The binder covered a patch on a DinB family protein from a Chloroflexota bacterium where several helices meet the loops around them. An acidic stretch lay along one side, next to a group of aromatic side chains, with histidines and arginines beyond.

The target sequence was: MLLRWSRSRQHPWPALRRGSARLSSDISPTRRRPGPTAATEKDGDGVKTDGQNLIRFYDGWRLSNDRLAEMIGSLTREQLALKPAANLWPIWATTAHLAGMRVYWLCTILKEPGAEGTPFGDPAGEGWEDDLAHPRDSKELTSVLASTWQIVQECLERWTPEMLQEEFRREWDGNIQIHTRQSVLMRMITHDGYHCGEISQTLGIHGLKELDIWTGRARLSVASSLGSKA

The starting binder was a nanobody (VHH): EVQLVESGGGLVQAGGSLRLSCAASGFTVSSFRMDWYRQAPGKQRVVVASIGTRGYTRYSNSVKGRFTISRDNAKNTVYLQMNSLKPEDTAVYYCAARKKDYDGYNGYPYWGQGTQVTVSS

Co-folded model of the target and the binder:
Amino acid sequence: MLLRWSRSRQHPWPALRRGSARLSSDISPTRRRPGPTAATEKDGDGVKTDGQNLIRFYDGWRLSNDRLAEMIGSLTREQLALKPAANLWPIWATTAHLAGMRVYWLCTILKEPGAEGTPFGDPAGEGWEDDLAHPRDSKELTSVLASTWQIVQECLERWTPEMLQEEFRREWDGNIQIHTRQSVLMRMITHDGYHCGEISQTLGIHGLKELDIWTGRARLSVASSLGSKA
Amino acid sequence: EVQLVESGGGLVQAGGSLRLSCAASGFTVSSFRMDWYRQAPGKQRVVVASIGTRGYTRYSNSVKGRFTISRDNAKNTVYLQMNSLKPEDTAVYYCAARKKDYDGYNGYPYWGQGTQVTVSS
């Protein structure tokens, strides 16, 4: 049973204040732009607002992670080995990959701490998530979903909207890519959802209950029986 | 464009050895994760050995200590040395190449046609 964590009072996330346009043709692989450093003072009602963080905007992502972990925790070893087709990945491998990419993007590319608390910090360079010779069980997989989610959560608690545009360089496939915290967040949310879709489809193909990352995203009105009208 | 061609399979007595080869073209083997899979009759295709881009090797429990994966970059070829063969090692062996999915790229492996290994008791 997932309990919804209530944060009943939160300030709205302000719009990004950096309105200076930068044409994509002006972006250099070596150029880094520091984010705004202004601190937000405490509100008069006693709510601490020093450096507004991002966590409130991503409650749906947390729900998706919790539901994935719950589903994975309920599967047997045989169910985790199910594939959508003979030449495609089993559920356990897709799950391990999903968790490992959180560490790659946050820790390797964006230089955030926390990789050492996971199996994905292996200095050998082909980490735990790419070892297709060693099937993972539900306990191993739920453990890595939890430890990698902790990294996500700590980033979202530390990051402010002003930090979203800092540039990070990635060398990939003979090219220099420029990434930001904003582009990585979007990538990771999409990546989690993409692989959740693959896992859900694999379950459905094999006649098992589909992964539900949807129920509970919307608050239910308790007034419907009192305020109902035709 | 990408080709993987396995060779070296055959019939061998229990306790014997074989060396499988996987010649690659259309890419450089050191740039991909290279796997050996096997598929026994009536069973699913499973990985038994892999070698990563940095040369780190991994083995399934059923073959660890008996099989060795290796790579010869000059010949663009990956090998599987199979020692102390058992009848349960009887299978079609496939070479596969995959990329790590860092970019949302679907890292599904490229496959060879397979080579039969039969271990008689």

All structures were computed, and changes in binding were judged from a model's rating of the predicted interface, with nothing measured at the bench. Residues are numbered sequentially along each chain, not by an antibody scheme.

At the outset, binder R33 in CDR1, T53 and R58 in CDR2, and R98 and K100 in CDR3 faced the target's acidic stretch, from E126 to D131. Further along CDR3, binder Y102 lay among the aromatics and D103 paired with target R170 and R187. Each variant was made from the running best and compared with it.

The first variant, Y59L+Y102R, ranked far worse than the starting design. Binder Y59, in CDR2, had only grazed target A133. Y102 had rested against target M101, Y104 and W172, with a hydrogen bond from its backbone to target W105. The variant could not be placed reliably on the target. Putting a charge among those largely nonpolar neighbours seemed the likelier cause, though the two swaps were not separated.

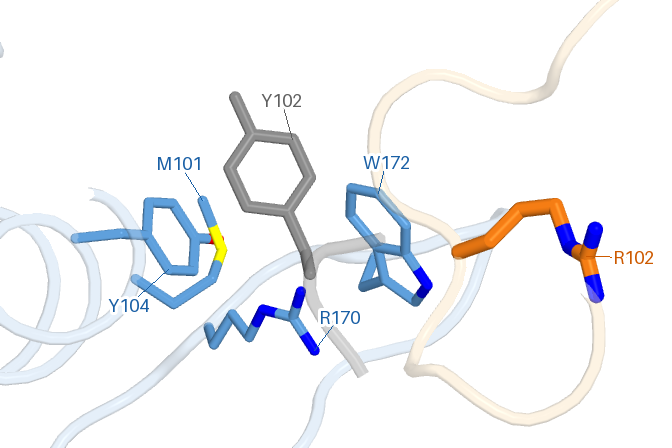
Y102R is laid onto the earlier pose near target M101, Y104 and W172, with the old side chain gray, the new one orange and target residues blue. Only one of the repeated predictions is pictured each time, with dashes for its possible hydrogen bonds; the text goes by what most predictions agree on, which may be fewer bonds.

G52A+Y108Q also came out far behind in the prediction. Binder G52, in CDR2, had been in marginal contact with target E126, while Y108 in CDR3 had leaned on target loop residues L88 and W89. No dependable pose emerged. Alanine may have crowded CDR2, or glutamine may have been a poor substitute for a broad ring.

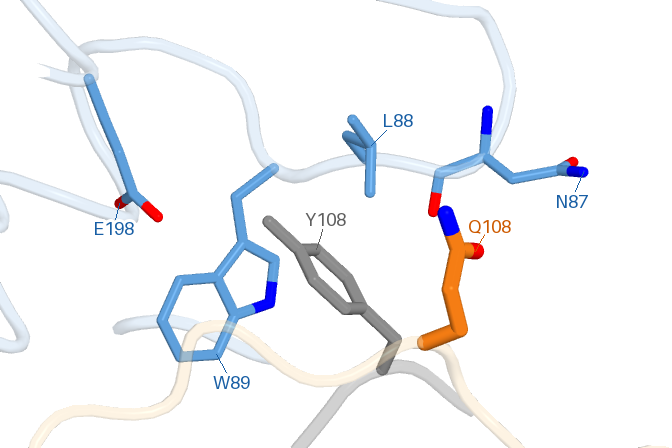
Y108Q is shown with target N87, L88 and W89.

R54H+G104H scored above the starting design and became the running best. In CDR2, binder H54 skimmed target A124 and E126, much as the arginine had. In CDR3, G104 had brushed only target H191, whereas histidine also reached lightly toward Y194 and H195. Elsewhere, binder R33 exchanged its hydrogen bond to the target D130 backbone for a salt bridge with E126, and framework Q44 gained a hydrogen bond to the backbone of target A81. Fuller coverage of the helix may have helped, but neither swap was tested alone.

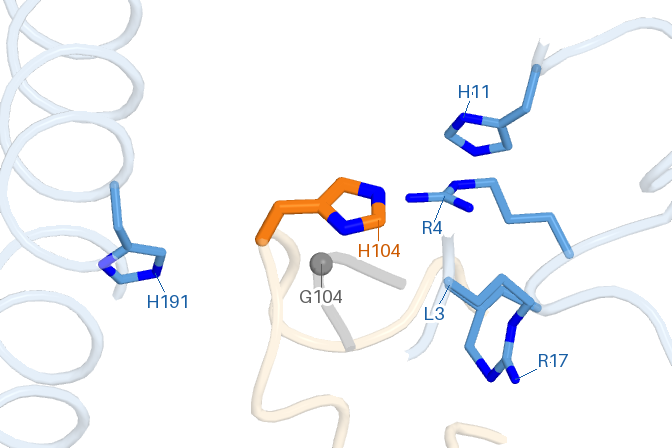
G104H is shown with target H191 and residues L3, R4, H11 and R17.

R98G was predicted to diminish binding sharply. At the base of CDR3, binder R98 had held target D130 through both a salt bridge and a hydrogen bond to its backbone, while lying against L132. With glycine, the model found no convincing placement. Removing the side chain took away all these interactions and may also have loosened the loop.

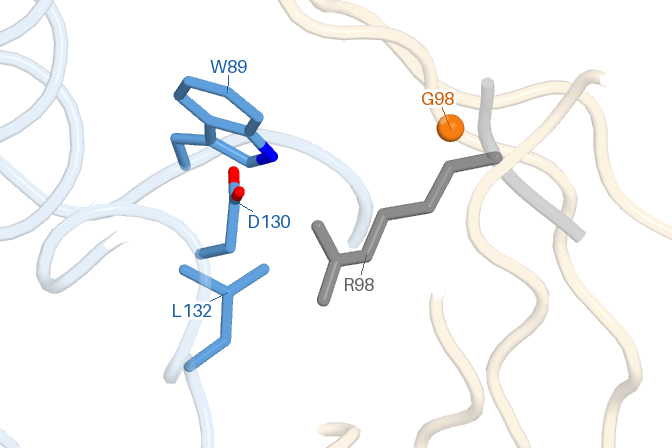
R98G is shown with target W89, D130 and L132.

R98L, at the same position, scored far below the running best. Leucine kept none of the arginine's contacts with target D130 and L132 and merely grazed W89. The binder shifted, losing the salt bridge from its R33 to target E126 and hydrogen bonds made by its Q44 and Y102, although R33 regained the D130 backbone. Nonpolar bulk apparently could not replace the arginine's long reach and polar tip.

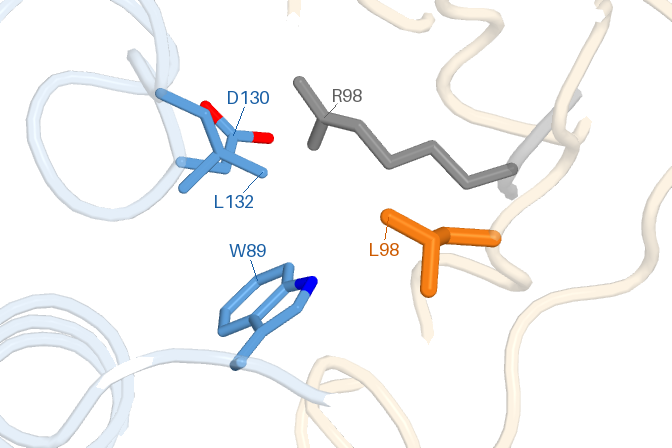
R98L is shown beside target W89, D130 and L132.

N106P+Y108R ranked much worse. These CDR3 positions had faced one target loop, with binder N106 lightly touching W89 and Y108 resting on L88. The variant had no trustworthy pose from which to read new contacts. Proline restricts the backbone and arginine brings charge to a nonpolar spot, so either could have been responsible.

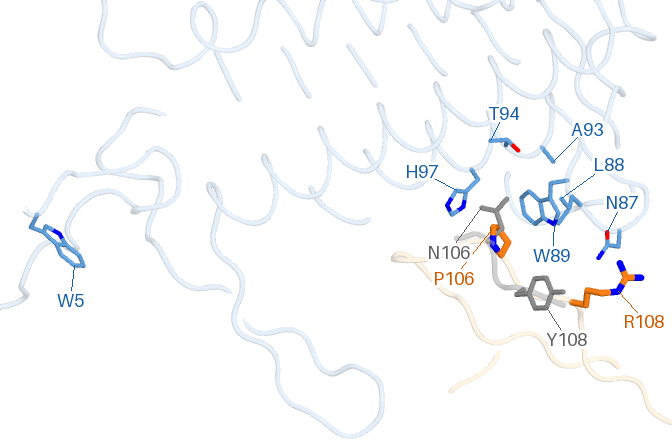
N106P+Y108R is shown with target residues including N87, L88, W89 and H97.

K99R+D103G fell far behind in the prediction. Binder D103 had formed a salt bridge with target R187, and glycine left only a faint contact with H97. K99 had lacked a steady partner, but R99 settled against target W172. As the pose moved, binder D101 picked up target R170 and W172, while binder K100 lost its hold on D130. The new contacts seemingly did not make up for the lost charge pairs.

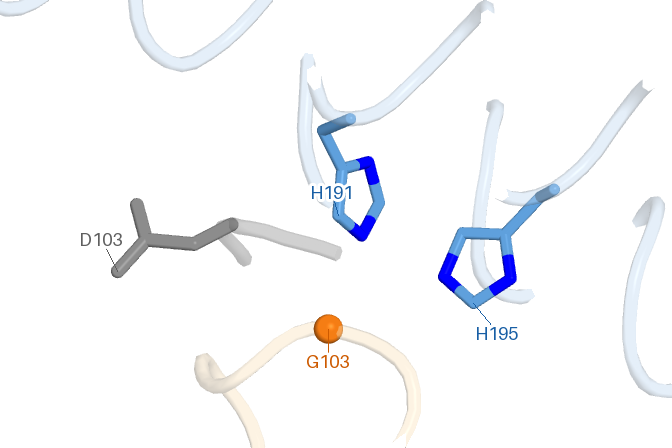
D103G is shown near target H191 and H195, with the old binder laid onto the new pose.

Y102G was predicted to diminish binding greatly. It removed the binder ring that had nestled against target M101, Y104 and W172, and the model no longer settled on a pose. This single swap showed that the tyrosine mattered in its own right, probably because its flat face suited that aromatic and methionine surface.

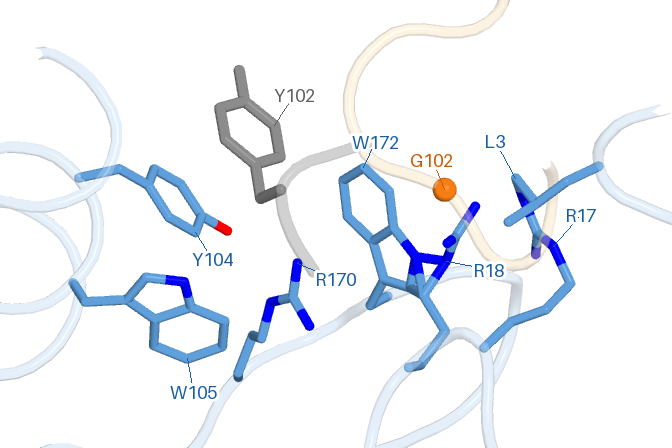
Y102G is laid onto the earlier pose near target Y104, W105, R170 and W172.

Y105P+G107L came out ahead in the prediction, and both swaps were carried forward. Binder Y105 had only skimmed target H97 and E198, whereas proline sat against H195. G107 had no steady contact, and leucine just reached target L88. The hydrogen bond from the binder Y102 backbone to target W105 was lost. Proline's compact ring may have fitted the helix better or steadied CDR3, although the leucine could have contributed too.

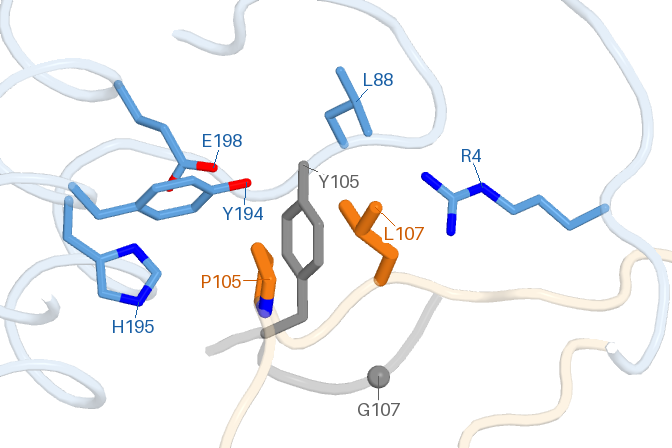
Y105P+G107L is shown with target L88, Y194, H195 and E198.

N106E scored far below the new running best. Binder N106 had by now come to rest against target W89, and glutamate made no lasting contact at all. Binder R33, Q44 and Y56 also lost contacts, though K100 gained a hydrogen bond to the backbone of target G125. A longer, charged side chain probably fitted poorly where the small neutral amide had met the tryptophan.

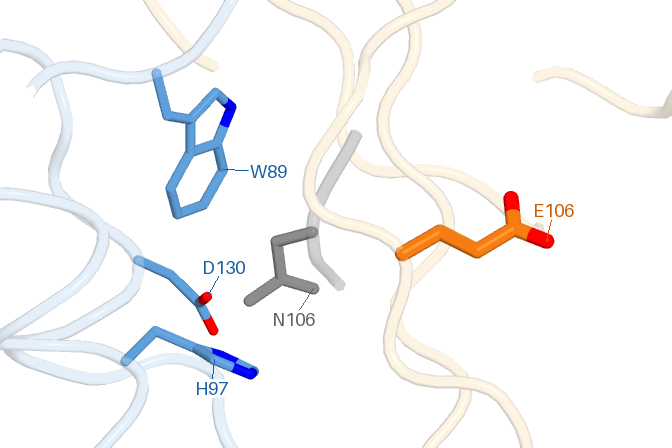
N106E is shown with target W89, H97 and D130.

K100P+P105R ranked far worse. Binder K100 had made salt bridges with target E129 and D130, and proline there only brushed W172. Arginine at binder position 105 gave up the packing on target H195 without finding another partner. The pose shifted, and binder R33 lost its bonds to target G125 and E126. Both swaps removed contacts, so the blame could not be divided.

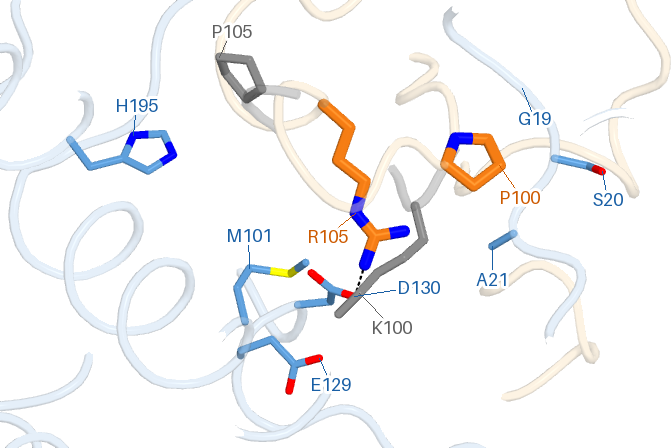
K100P+P105R is shown with target M101, E129, D130 and H195.

With R58Y, predicted binding dropped steeply. Binder R58 had lain along target D131, formed a salt bridge with it and donated a hydrogen bond to the E126 backbone. The tyrosine variant could not be positioned with confidence. Tyrosine is large but neutral, which suggested that size alone was not enough beside these acids.

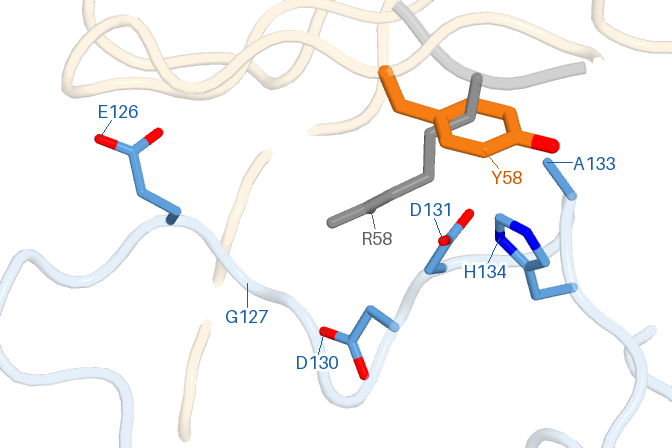
R58Y is shown with target residues including E126, D130 and D131.

R98K+Y108L came out far behind the running best. Binder R98 had still been bonded to the target D130 backbone and in contact with L132, while Y108 no longer had a steady partner. No reliable complex was predicted. Suspicion therefore fell on lysine, which keeps the charge but lacks arginine's flat array of hydrogen bond donors. A role for Y108 in shaping CDR3 could not be excluded.

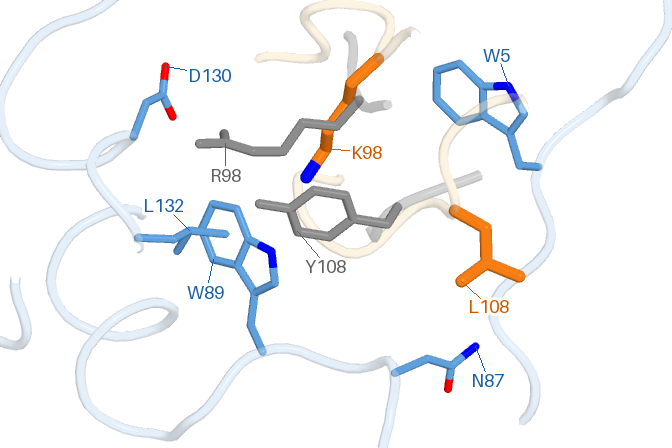
R98K+Y108L is shown with target N87, W89, D130 and L132.

R33N+R58Q likewise scored far below it. Binder R33 had paired with target E126 and D130 and bonded to the G125 backbone, whereas asparagine scarcely reached the two acids. Q58 still lay against target D131, but without the arginine's salt bridge or hydrogen bond. The binder moved, and its T53 and H54 gained hydrogen bonds to target E126. These apparently could not offset the loss of two positive charges.

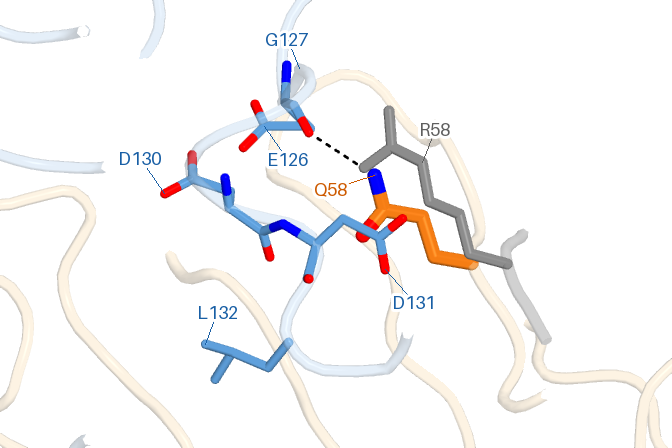
R58Q is shown with target E126, D130, D131 and L132.

K100H was expected to diminish binding by a wide margin. The binder's lysine had bridged target E129 and D130, while histidine instead lay against G125 and bonded to its backbone. The pose changed, and binder R33 lost its salt bridge with target E126. Being shorter and mostly uncharged, histidine was presumably unable to serve the acidic pair.

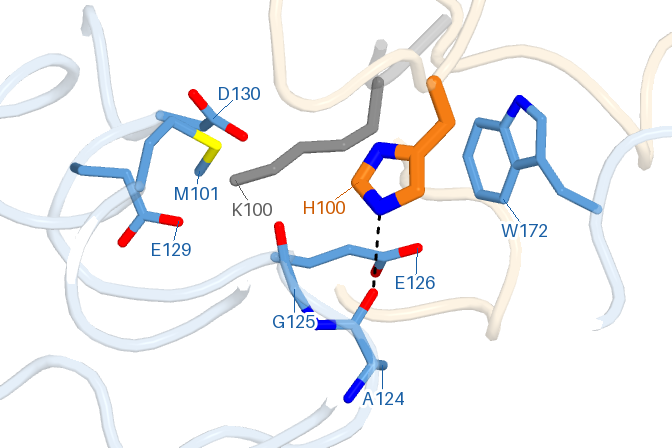
K100H is shown with target G125, E126, E129 and D130.

Y56D was predicted to boost binding and was kept. Binder Y56, in CDR2, had leaned on target E126, which aspartate hardly touched. Binder R33 also lost its hydrogen bond to target G125 and its salt bridge with D130, and binder R58 lost its bond to the E126 backbone. The contacts did not explain this gain, particularly as the swap put one acid near another.

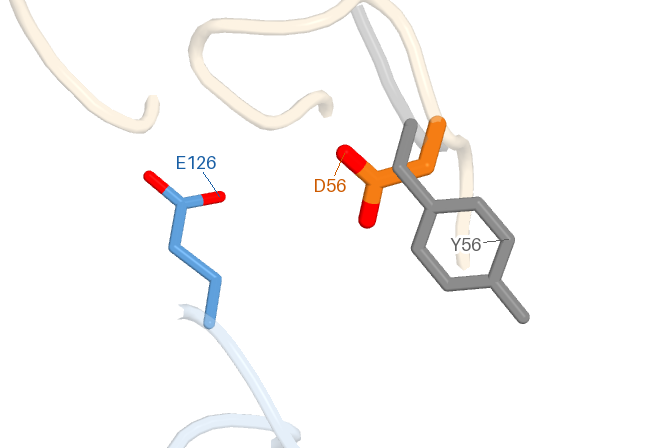
Y56D is shown beside target E126.

The overall best design carried R54H+Y56D+G104H+Y105P+G107L. It ranked far better than the start, and its interface was predicted with confidence.

Its sequence was: EVQLVESGGGLVQAGGSLRLSCAASGFTVSSFRMDWYRQAPGKQRVVVASIGTHGDTRYSNSVKGRFTISRDNAKNTVYLQMNSLKPEDTAVYYCAARKKDYDHPNLYPYWGQGTQVTVSS

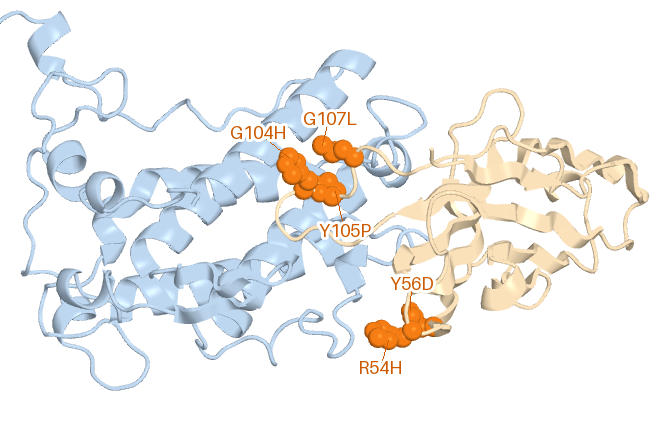
The whole final complex is shown with the target pale blue, the binder pale orange and the side chains that differ from the start as orange spheres.

The predictions favored a binder that met the target's acidic stretch with long, positive side chains. Single swaps supported binder R58 against target D131, R98 against the D130 backbone and L132, and K100 against E129 and D130. Binder R33, paired with target E126, fitted the pattern but was changed only alongside R58. Placement seemed to matter more than net charge, since the improved variants included loss of the binder's arginine at 54 and a new aspartate at 56.

Across the rest of the site, the predictions favored tyrosine at binder position 102, against target M101, Y104 and W172, and neutral asparagine over glutamate at 106, beside target W89. Evidence from paired swaps also supported an acid at binder 103 for target R187, and histidine at 104, proline at 105 and leucine at 107. In the final model, binder H104 lay on target Y194 and P105 on W89, H97 and H195. Framework Q44, R45, V47 and W111 added contacts but were never varied. The changes to avoid were removing the charges that formed salt bridges, stripping the ring from binder 102, and assuming that similar bulk or charge could stand in for a well-placed arginine.